# Shaping an antibody against a MazG-like protein

The target was a MazG-like family protein from Flavobacterium, possibly a single domain of it. Its binding site combined a short exposed strand with neighboring loops and helices, mixing hydrophobic and charged side chains.

Target sequence: MYKLEELQPLIIEWAREKDLIKLENAPKQRLKLIEECGELASAILKNNVELQKDAVGDIFVVLIILSRQVKSEINLDFENFKVETNDITNLLLDITYTYDRPDTEIVWLNELSNLLKLDLTECVNLAWNEIKDRKGNTINGTFLKN

Starting antibody Fv: VH: QVQLVQSGAEVKKPGSSVKVSCKASGGSINDFAVSWVRQAPGQGLEWMGWIIAIRRIANYAQKFQGRVIITADESSNTAYMELNSLKSEDTAVYYCAKPRWGLYYDEDPDSPDNFEIWGQGTMVTVSS VL: DIVLTQTPLSLPVSLGDQASISCRSSQSVDEEDGVLELHWYLQKPGQSPKLLIYKISKRASGVPDRFSGSGSGTDFTLKISRVEAEDLGVYFCSQERSSGPMTFGAGTKLELK

Folding the sequences together gives this model.
């Protein structure tokens, strides 16, 4: 198990090796963010904790990649942020808002994971283990398996 | 053009709290972040934190975490900085500022609309 | 935990002189990464700070071309080609992270001899 601070550079290096780190890819990365947030919403509605973990981890990975595409710094010291938040739906809406800063969106993801009673580090380790050996190519700004 | 006008000077006793206001005009506080910076007499500048009102998120410098509360009131177009458990070392001029960086990553920092704006400062004196 | 060291702390000049102020950072500024940005401010007596130069060398709107910034890595310089009376005050360098946190140098006071 890696700490979040260790996972961030691993994800960045993986994405760089797959030729994903380009500003021109950011529009499709935002669509991927919306897709993953939809999967989290579905997992919540189904009361499926394992699918919730999968989606939370995937959202984290998407935000890390997007942050490098748009040259936004991610700060994992979440204790230094104050989030005025009250429920899961509003946090999901805030994360999916177009033209937002990935640096604030990842803070909302952390808050969302706490409300869901999920361990964010565990979720991201699961996502990393799924993608670390994945083969494929980037086509039209999207990573495609195989 | 955005202007930031701060509340007047305050004299406080150790252990009390102060809440400084920063009223925006010529633009909405929902359109930019508000940063807070202080300057002790004869000293350099020290960043305290920022708020992005429309996104309901604030970020604090580690030194002030637990003592500072930064808020915004959209209806009065005003940001606030509250500093608790005051000590004599907190004697300073407190500034609010609209930073040059925008709320969205794709904003042009060289745009004429991306000016850094500072309030006039609020002197807070902490003495027994 | 970035430390910015300015030299000199006081710079006496005559009007019309060229002036040069140094800022050294404990952490390298990489323009390609975009994570850390280096800026310069002027604070005139009784006034709030005003941004002069951002991203090492770019002049803020309304700043005269007698002000120039340069440098790379950990060493940065602000130059004033011909000092005017309105240029007197304290100059600060700062580093700003893309997420908004800032660190400031201790300042350099530009004053008449």
């Amino acid at each position: 198990m890696y700490k979040l601070e260790e996972l961030q550079p691993l994800i960045i290096e993986w994405a760089r090796e797959k030729d994903l780190i380009k500003l021109e890819n950011a529009p499709k990365q935002r669509l991927k963010l919306i897709e993953e947030c939809g999967e989290l919403a579905s997992a919540i509605l189904k009361n499926n904790v394992e699918l919730q973990k999968d989606a939370v981890g995937d959202i984290f990975v998407v935000l890390i990649i997007l942050s490098r595409q748009v040259k936004s710094e991610i700060n994992l010291d979440f204790e230094n942020f104050k989030v005025e938040t009250n429920d899961i739906t509003n946090l999901l809406l805030d994360i999916t808002y177009t033209y937002d800063r990935p640096d604030t969106e990842i803070v909302w993801l952390n808050e969302l994971s706490n409300l869901l009673k999920l361990d964010l580090t565990e979720c991201v380790n699961l996502a990393w283990n799924e993608i670390k050996d994945r083969k494929g190519n980037t086509i039209n700004g999207t990573f495609l398996k195989n | 053009q955005v202007q930031l006008v701060q509340s007047g000077a305050e004299v406080k006793k150790p252990g009390s709290s102060v809440k400084v206001s920063c009223k925006a005009s010529g633009g909405s506080i929902n359109d930019f972040a508000v940063s807070w910076v202080r300057q002790a007499p004869g000293q350099g500048l020290e960043w305290m934190g920022w708020i992005i009102a429309i996104r309901r998120i604030a970020n604090y410098a580690q030194k002030f975490q637990g003592r500072v509360i930064i808020t915004a009131d959209e209806s009065s177009n005003t940001a606030y900085m509250e500093l608790n458990s005051l000590k004599s070392e907190d004697t300073a001029v407190y500034y609010c500022a609209k930073p040059r960086w925008g709320l969205y990553y794709d904003e042009d920092p060289d745009s004429p609309d991306n000016f850094e704006i500072w309030g006039q400062g609020t002197m807070v004196t902490v003495s027994s | 935990d970035i430390v910015l060291t300015q030299t000199p702390l006081s710079l006496p000049v005559s009007l019309g002189d060229q002036a040069s102020i140094s800022c050294r950072s404990s952490q390298s500024v990489d323009e390609e990464d975009g994570v850390l940005e280096l800026h310069w401010y002027l604070q005139k007596p009784g006034q709030s700070p005003k941004l002069l130069i951002y991203k090492i060398s770019k002049r803020a709107s309304g700043v005269p071309d007698r002000f120039s910034g340069s440098g790379s890595g950990t060493d940065f310089t602000l130059k004033i080609s011909r000092v005017e009376a309105e240029d007197l005050g304290v100059y600060f360098c700062s580093q700003e992270r893309s997420s908004g946190p800032m660190t400031f140098g201790a300042g350099t006071k530009l004053e008449l001899k």

Numbering runs sequentially along each chain rather than by an antibody scheme. Antibody residues are labeled heavy or light, and all others belong to the target. Every structure and binding outcome here was predicted from a modeled interface, not measured.

At the start, heavy CDR-H2 and the adjoining framework formed backbone hydrogen bonds with target Asn80, Lys82 and Glu84, while their side chains gathered around Phe81. Heavy CDR-H3 lay against target Arg101, and the light chain met target Arg68 and Glu73. A script made each set of replacements on the best design so far, called the template.

## 1. Heavy A58S and light V35Y

With heavy A58S and light V35Y, computed binding went up. Heavy Ser58 kept the alanine's backbone hydrogen bond to target Lys82. In CDR-L1, light Val35 had touched target Glu73, and the larger tyrosine also reached Ser72. That wider coverage may have helped, though neither replacement was tested alone. Both entered the template.

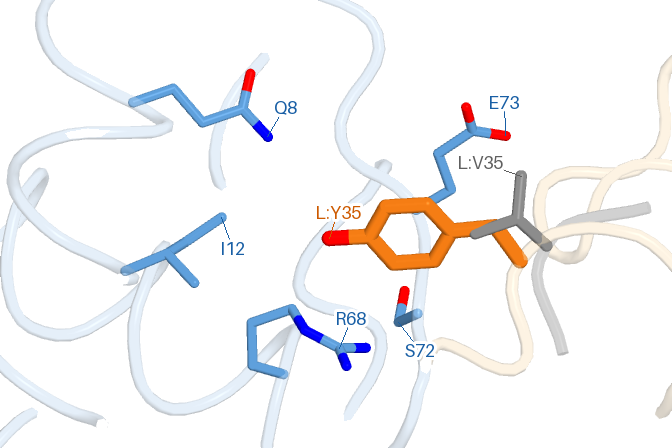
Light V35Y is shown with the old side chain in gray, the new one in orange, and target residues including Arg68, Ser72 and Glu73 in blue. Dashes in these pictures mark polar contacts in a single prediction; the discussion ignores those that don't recur across predictions.

## 2. Light Y35L

Light Y35L ranked about the same as the template. Leucine kept the tyrosine's contacts with target Ser72 and Glu73 and added Arg68 and Lys71. An aliphatic side chain could apparently stand in for the ring, but touching more residues brought no predicted advantage. The tyrosine stayed.

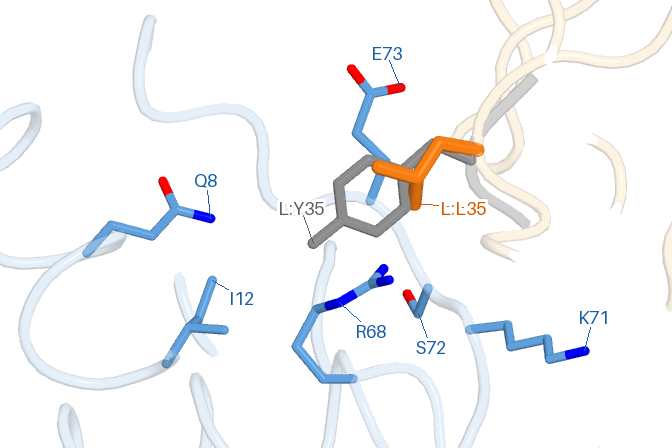
Light Y35L is shown beside target Arg68, Lys71, Ser72 and Glu73.

## 3. Heavy E107D, light Y35F and light G100F

Combining heavy E107D with light Y35F and G100F made the design more likely to bind, by the model. Light Gly100 in CDR-L3 had lacked a steady partner, whereas phenylalanine there lay against target Glu73, Ile74 and Asn75. Light Phe35 kept target Glu73 and exchanged Ser72 for Arg68 and Lys71. Heavy position 107 made no lasting contact with either side chain.

Filling the space left by glycine was a plausible source of the gain, but the credit could not be divided. All three replacements were carried forward.

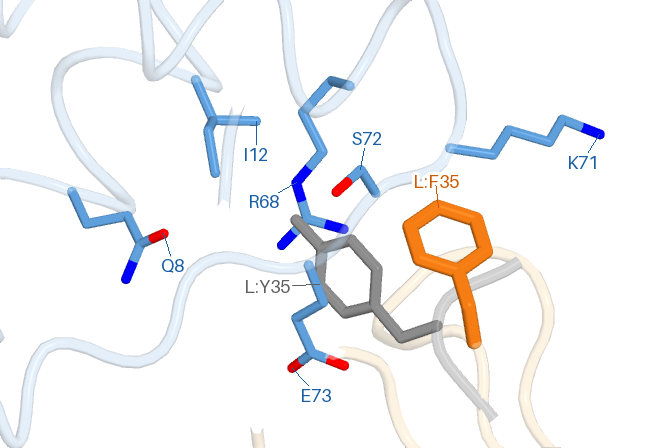
Light Y35F is shown with target Arg68, Lys71, Ser72 and Glu73.

## 4. Heavy S58E and N59R

The design with heavy S58E and N59R ranked far worse. In the template, heavy Ser58 bonded to the backbone of target Lys82, and heavy Asn59 rested against target Phe81. The new complex could not be modeled reliably, so its contacts were unknown. Two long, charged side chains may have disturbed the pairing with the target strand. Neither was kept.

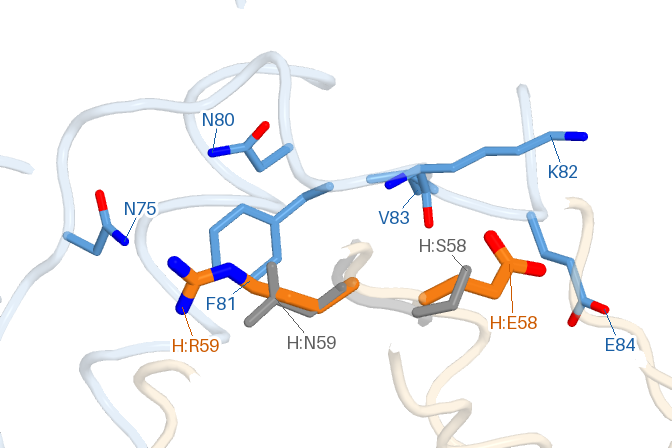
Heavy S58E and N59R are shown near target Asn80, Phe81, Lys82 and Glu84.

## 5. Light F35I and S98D

Computed binding fell sharply with light F35I and S98D. Light Ile35 held on to target Arg68 and Glu73 but lost Lys71. Light Asp98 preserved the serine's hydrogen bond to the target Glu73 backbone and added one to Ser72, yet it also put a negative charge near target Asp103. Repulsion, reduced packing or both may have outweighed the new bond. The template was unchanged.

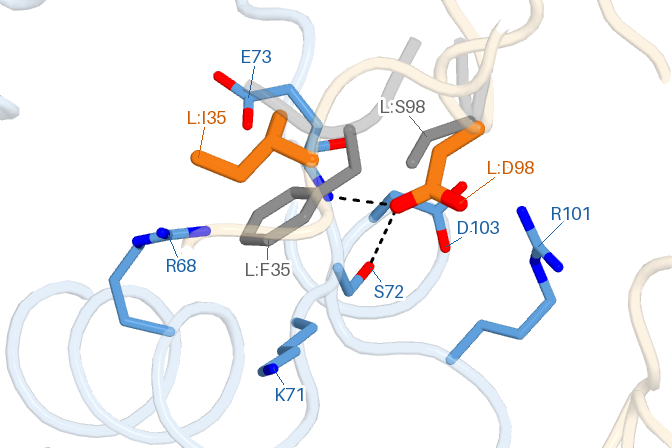
Light S98D and F35I are shown among target Arg68, Lys71, Ser72, Glu73 and Asp103.

## 6. Heavy N59Y

On its own, heavy N59Y was expected to enhance affinity. The asparagine had contacted only target Phe81. Tyrosine kept that contact, extended across Asp77 and Asn80, and formed hydrogen bonds with Asn75 and Asp77. A ring tipped with a hydroxyl seemed well suited to this partly aromatic, partly polar patch.

Elsewhere, light Glu32 gained a salt bridge to target Arg16, while light Ser98 lost its bond to target Glu73. Heavy Tyr59 joined the template.

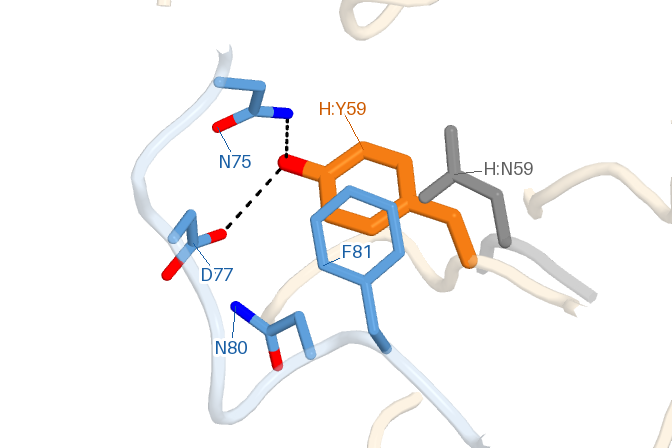
Heavy N59Y is shown with target Asn75, Asp77, Asn80 and Phe81.

## 7. Heavy G102R, heavy L103Y and light R97H

Heavy G102R and L103Y, together with light R97H, ranked worse. In CDR-H3, heavy position 102 kept its backbone bond to target Arg101, and heavy position 103 still only grazed the target. The clearer change was at light position 97, where histidine stayed against target Glu73 but lost the arginine's salt bridge. Histidine is mostly uncharged at neutral pH, which could explain the decline. All three were dropped.

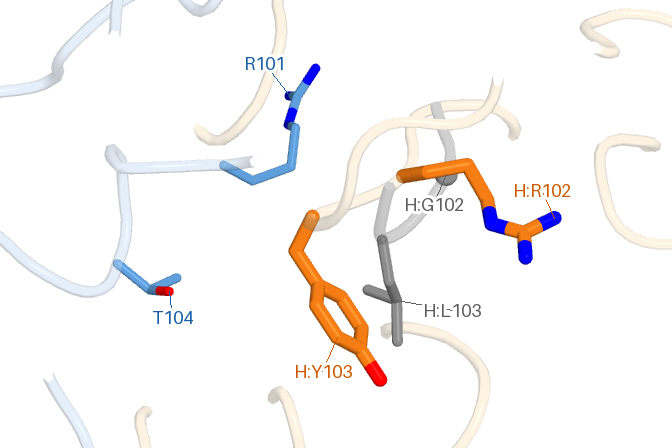
Heavy L103Y and G102R are shown near target Arg101 and Thr104.

## 8. Heavy S58N

Heavy S58N left the antibody less likely to bind, by the model. Asparagine made the same backbone hydrogen bond to target Lys82 as serine, so the contacts did not explain the decline. Serine remained in the template.

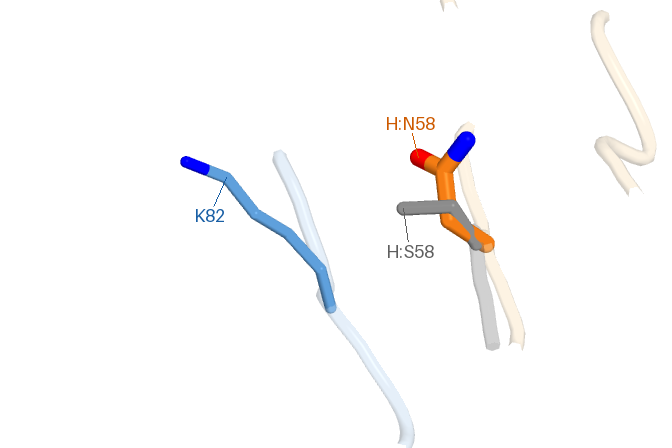
Heavy S58N is shown next to target Lys82.

## 9. Heavy R55K, I57L and L103Y

Together, heavy R55K, I57L and L103Y were expected to reduce affinity greatly. Heavy Lys55 touched target Thr98 and Trp108, as arginine had. Heavy Leu57 kept target Phe81 and Thr104 and gained Val83, but lost the isoleucine's contacts with Val107 and Trp108. Heavy Tyr103 settled against target Tyr99 and Asp100, where leucine had made only glancing contact.

Isoleucine's branching may have fitted the hydrophobic patch between strand and helix better, although this design did not isolate it. The template stood.

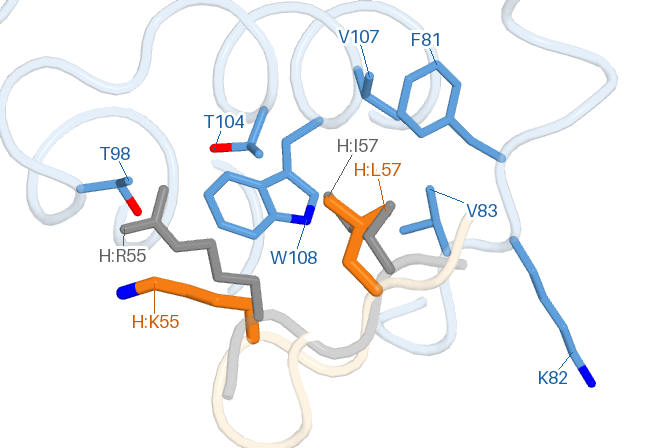
Heavy I57L and R55K are shown with target Phe81, Val83, Thr98, Thr104, Val107 and Trp108.

## 10. Heavy R56Y and S58L

Computed binding went down with heavy R56Y and S58L. Both positions kept their backbone bonds to the strand. Heavy Tyr56 additionally reached target Thr85, and heavy Leu58 leaned on target Lys82 and Glu84, while heavy Trp101 lost target Arg101. Removing a positive charge near the acidic Glu84 may have cost more than the added packing returned. Neither replacement was retained.

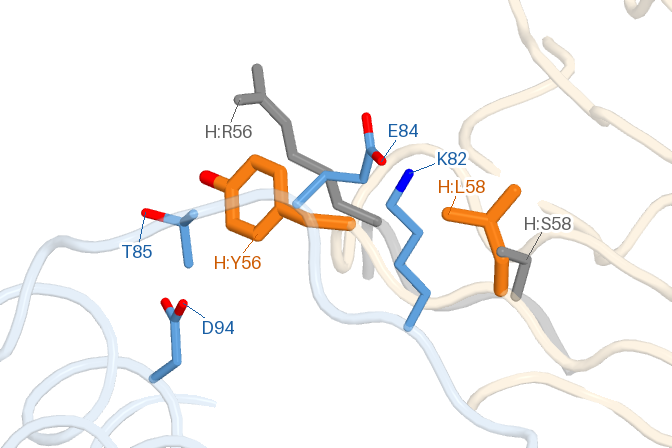
Heavy R56Y and S58L are shown alongside target Lys82, Glu84, Thr85 and Asp94.

## 11. Heavy I52H, heavy Y104H and light R97H

Introducing histidines through heavy I52H, heavy Y104H and light R97H gave a design that ranked far worse. Heavy position 52 lost its faint contact with target Arg101 and Thr104. Heavy position 104 traded packing against target Asp100 for a backbone bond to Arg101. Light His97 again lacked the salt bridge to target Glu73, a loss shared with design 7 but never tested alone. The template kept its residues.

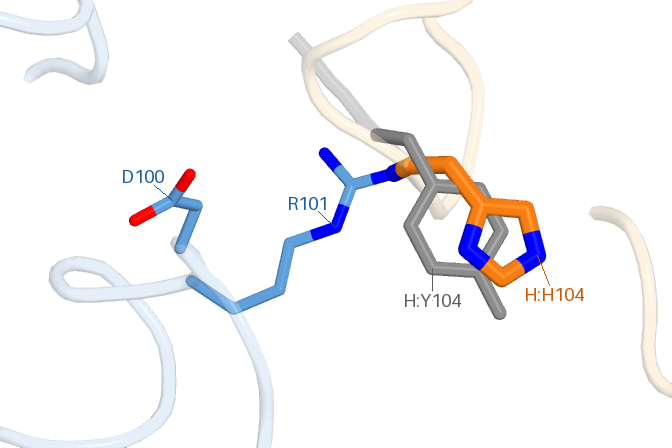
Heavy Y104H is shown beside target Asp100 and Arg101.

## 12. Heavy R56A and Y59D

By the model, heavy R56A with Y59D made binding much less likely. No dependable arrangement of the complex emerged, leaving only the old contacts as clues. Alanine removed the long side chain that had lain against target Glu84, and aspartate put a negative charge where tyrosine had bonded to target Asp77. Either could have been damaging, and both were discarded.

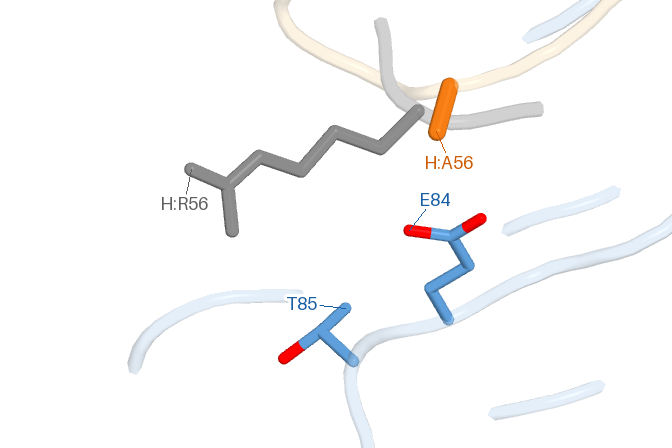
Heavy R56A is shown near target Glu84 and Thr85.

## 13. Heavy Y59N and light F35L

Heavy Y59N paired with light F35L lowered computed binding. Back as asparagine, heavy position 59 touched only target Phe81 and gave up the bonds to Asn75 and Asp77. Light Leu35 kept target Arg68 and Lys71 but lost Ser72 and Glu73. Undoing the gain of design 6 could have accounted for the drop, so leucine's share was uncertain. Both aromatic residues stayed in the template.

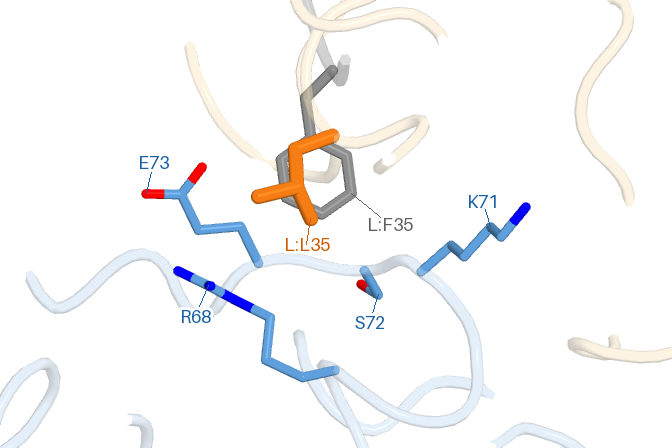
Light F35L is shown with target Arg68, Lys71, Ser72 and Glu73.

## 14. Light S98T

Light S98T left predicted affinity essentially unchanged. In this template, serine only brushed target Arg101, and threonine similarly skimmed Arg101 and Asp103. Some contacts shifted elsewhere, but either small, neutral side chain seemed acceptable here. Serine was retained.

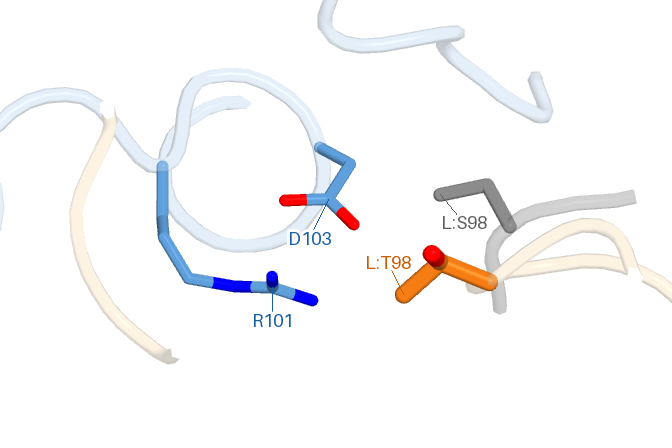
Light S98T is shown near target Arg101 and Asp103.

## 15. Heavy R56N

The single replacement heavy R56N ranked far worse. Like arginine, asparagine touched target Glu84 and bonded to its backbone, so the local contacts did not account for so large a fall. Farther away, light Asp33 lost its salt bridge to target Arg68. Arginine's length or its attraction to the acidic Glu84 may have mattered, and it stayed in the template.

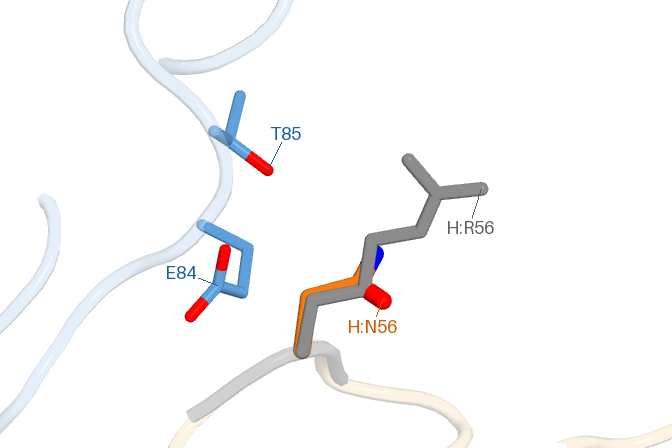
Heavy R56N is shown beside target Glu84 and Thr85.

## 16. Heavy R56K

With heavy R56K, computed binding held roughly level. Lysine reproduced arginine's backbone bond and packing with target Glu84. Since asparagine had made those same contacts and fared much worse, a long, positive side chain appeared to be the useful feature. The template kept arginine.

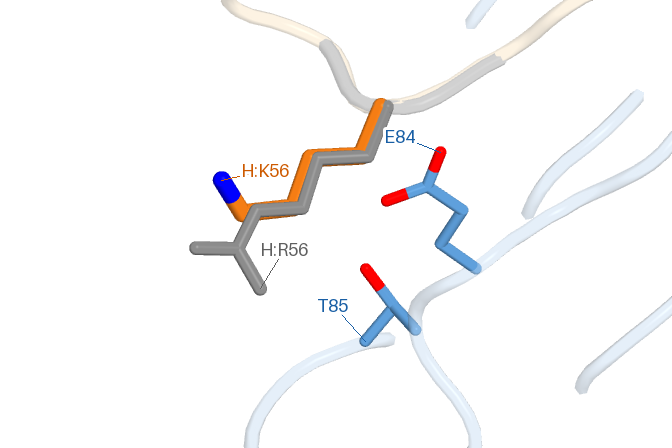
Heavy R56K is shown with target Glu84 and Thr85.

## What the predictions favored

Design 6 was the best overall and ranked far better than the start, with a confidently predicted interface. It carried heavy A58S, N59Y and E107D, plus light V35F and G100F.

Final sequence: VH: QVQLVQSGAEVKKPGSSVKVSCKASGGSINDFAVSWVRQAPGQGLEWMGWIIAIRRISYYAQKFQGRVIITADESSNTAYMELNSLKSEDTAVYYCAKPRWGLYYDDDPDSPDNFEIWGQGTMVTVSS VL: DIVLTQTPLSLPVSLGDQASISCRSSQSVDEEDGFLELHWYLQKPGQSPKLLIYKISKRASGVPDRFSGSGSGTDFTLKISRVEAEDLGVYFCSQERSSFPMTFGAGTKLELK

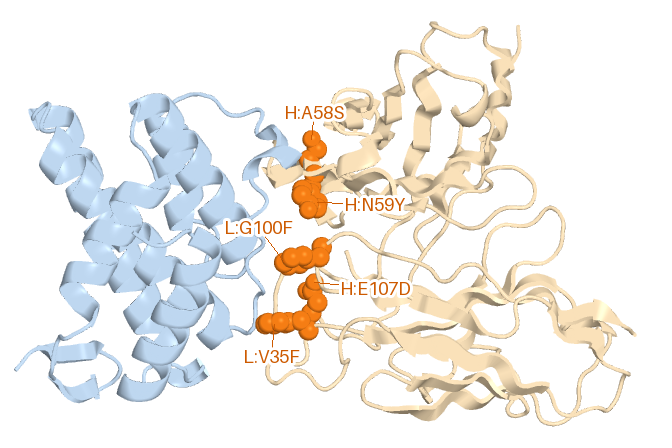
The whole final complex is shown with the target in pale blue, the antibody in pale orange and the side chains that differ from the start as orange spheres.

The predictions favored a heavy chain paired backbone to backbone with target Asn80, Lys82 and Glu84. Along that stretch, they preferred arginine or lysine at heavy 56, a small serine at heavy 58, and tyrosine at heavy 59 to span target Phe81, Asn75 and Asp77. Single replacements supported each of these choices.

Evidence from combined replacements was less direct. It pointed to isoleucine at heavy 57 against target Val107 and Trp108, and to bulky hydrophobic side chains at light 35 and 100, both phenylalanine in the best design. Those rings flanked target Glu73, which formed a salt bridge with light Arg97. Light 98 accepted serine or threonine.

The predictions argued against neutral residues at heavy 56, larger ones at heavy 58 and loss of the ring at heavy 59. More tentatively, they disfavored histidine at light 97 and acidic side chains near target Asp77 or Asp103, where matching the local charge seemed to matter more than adding contacts.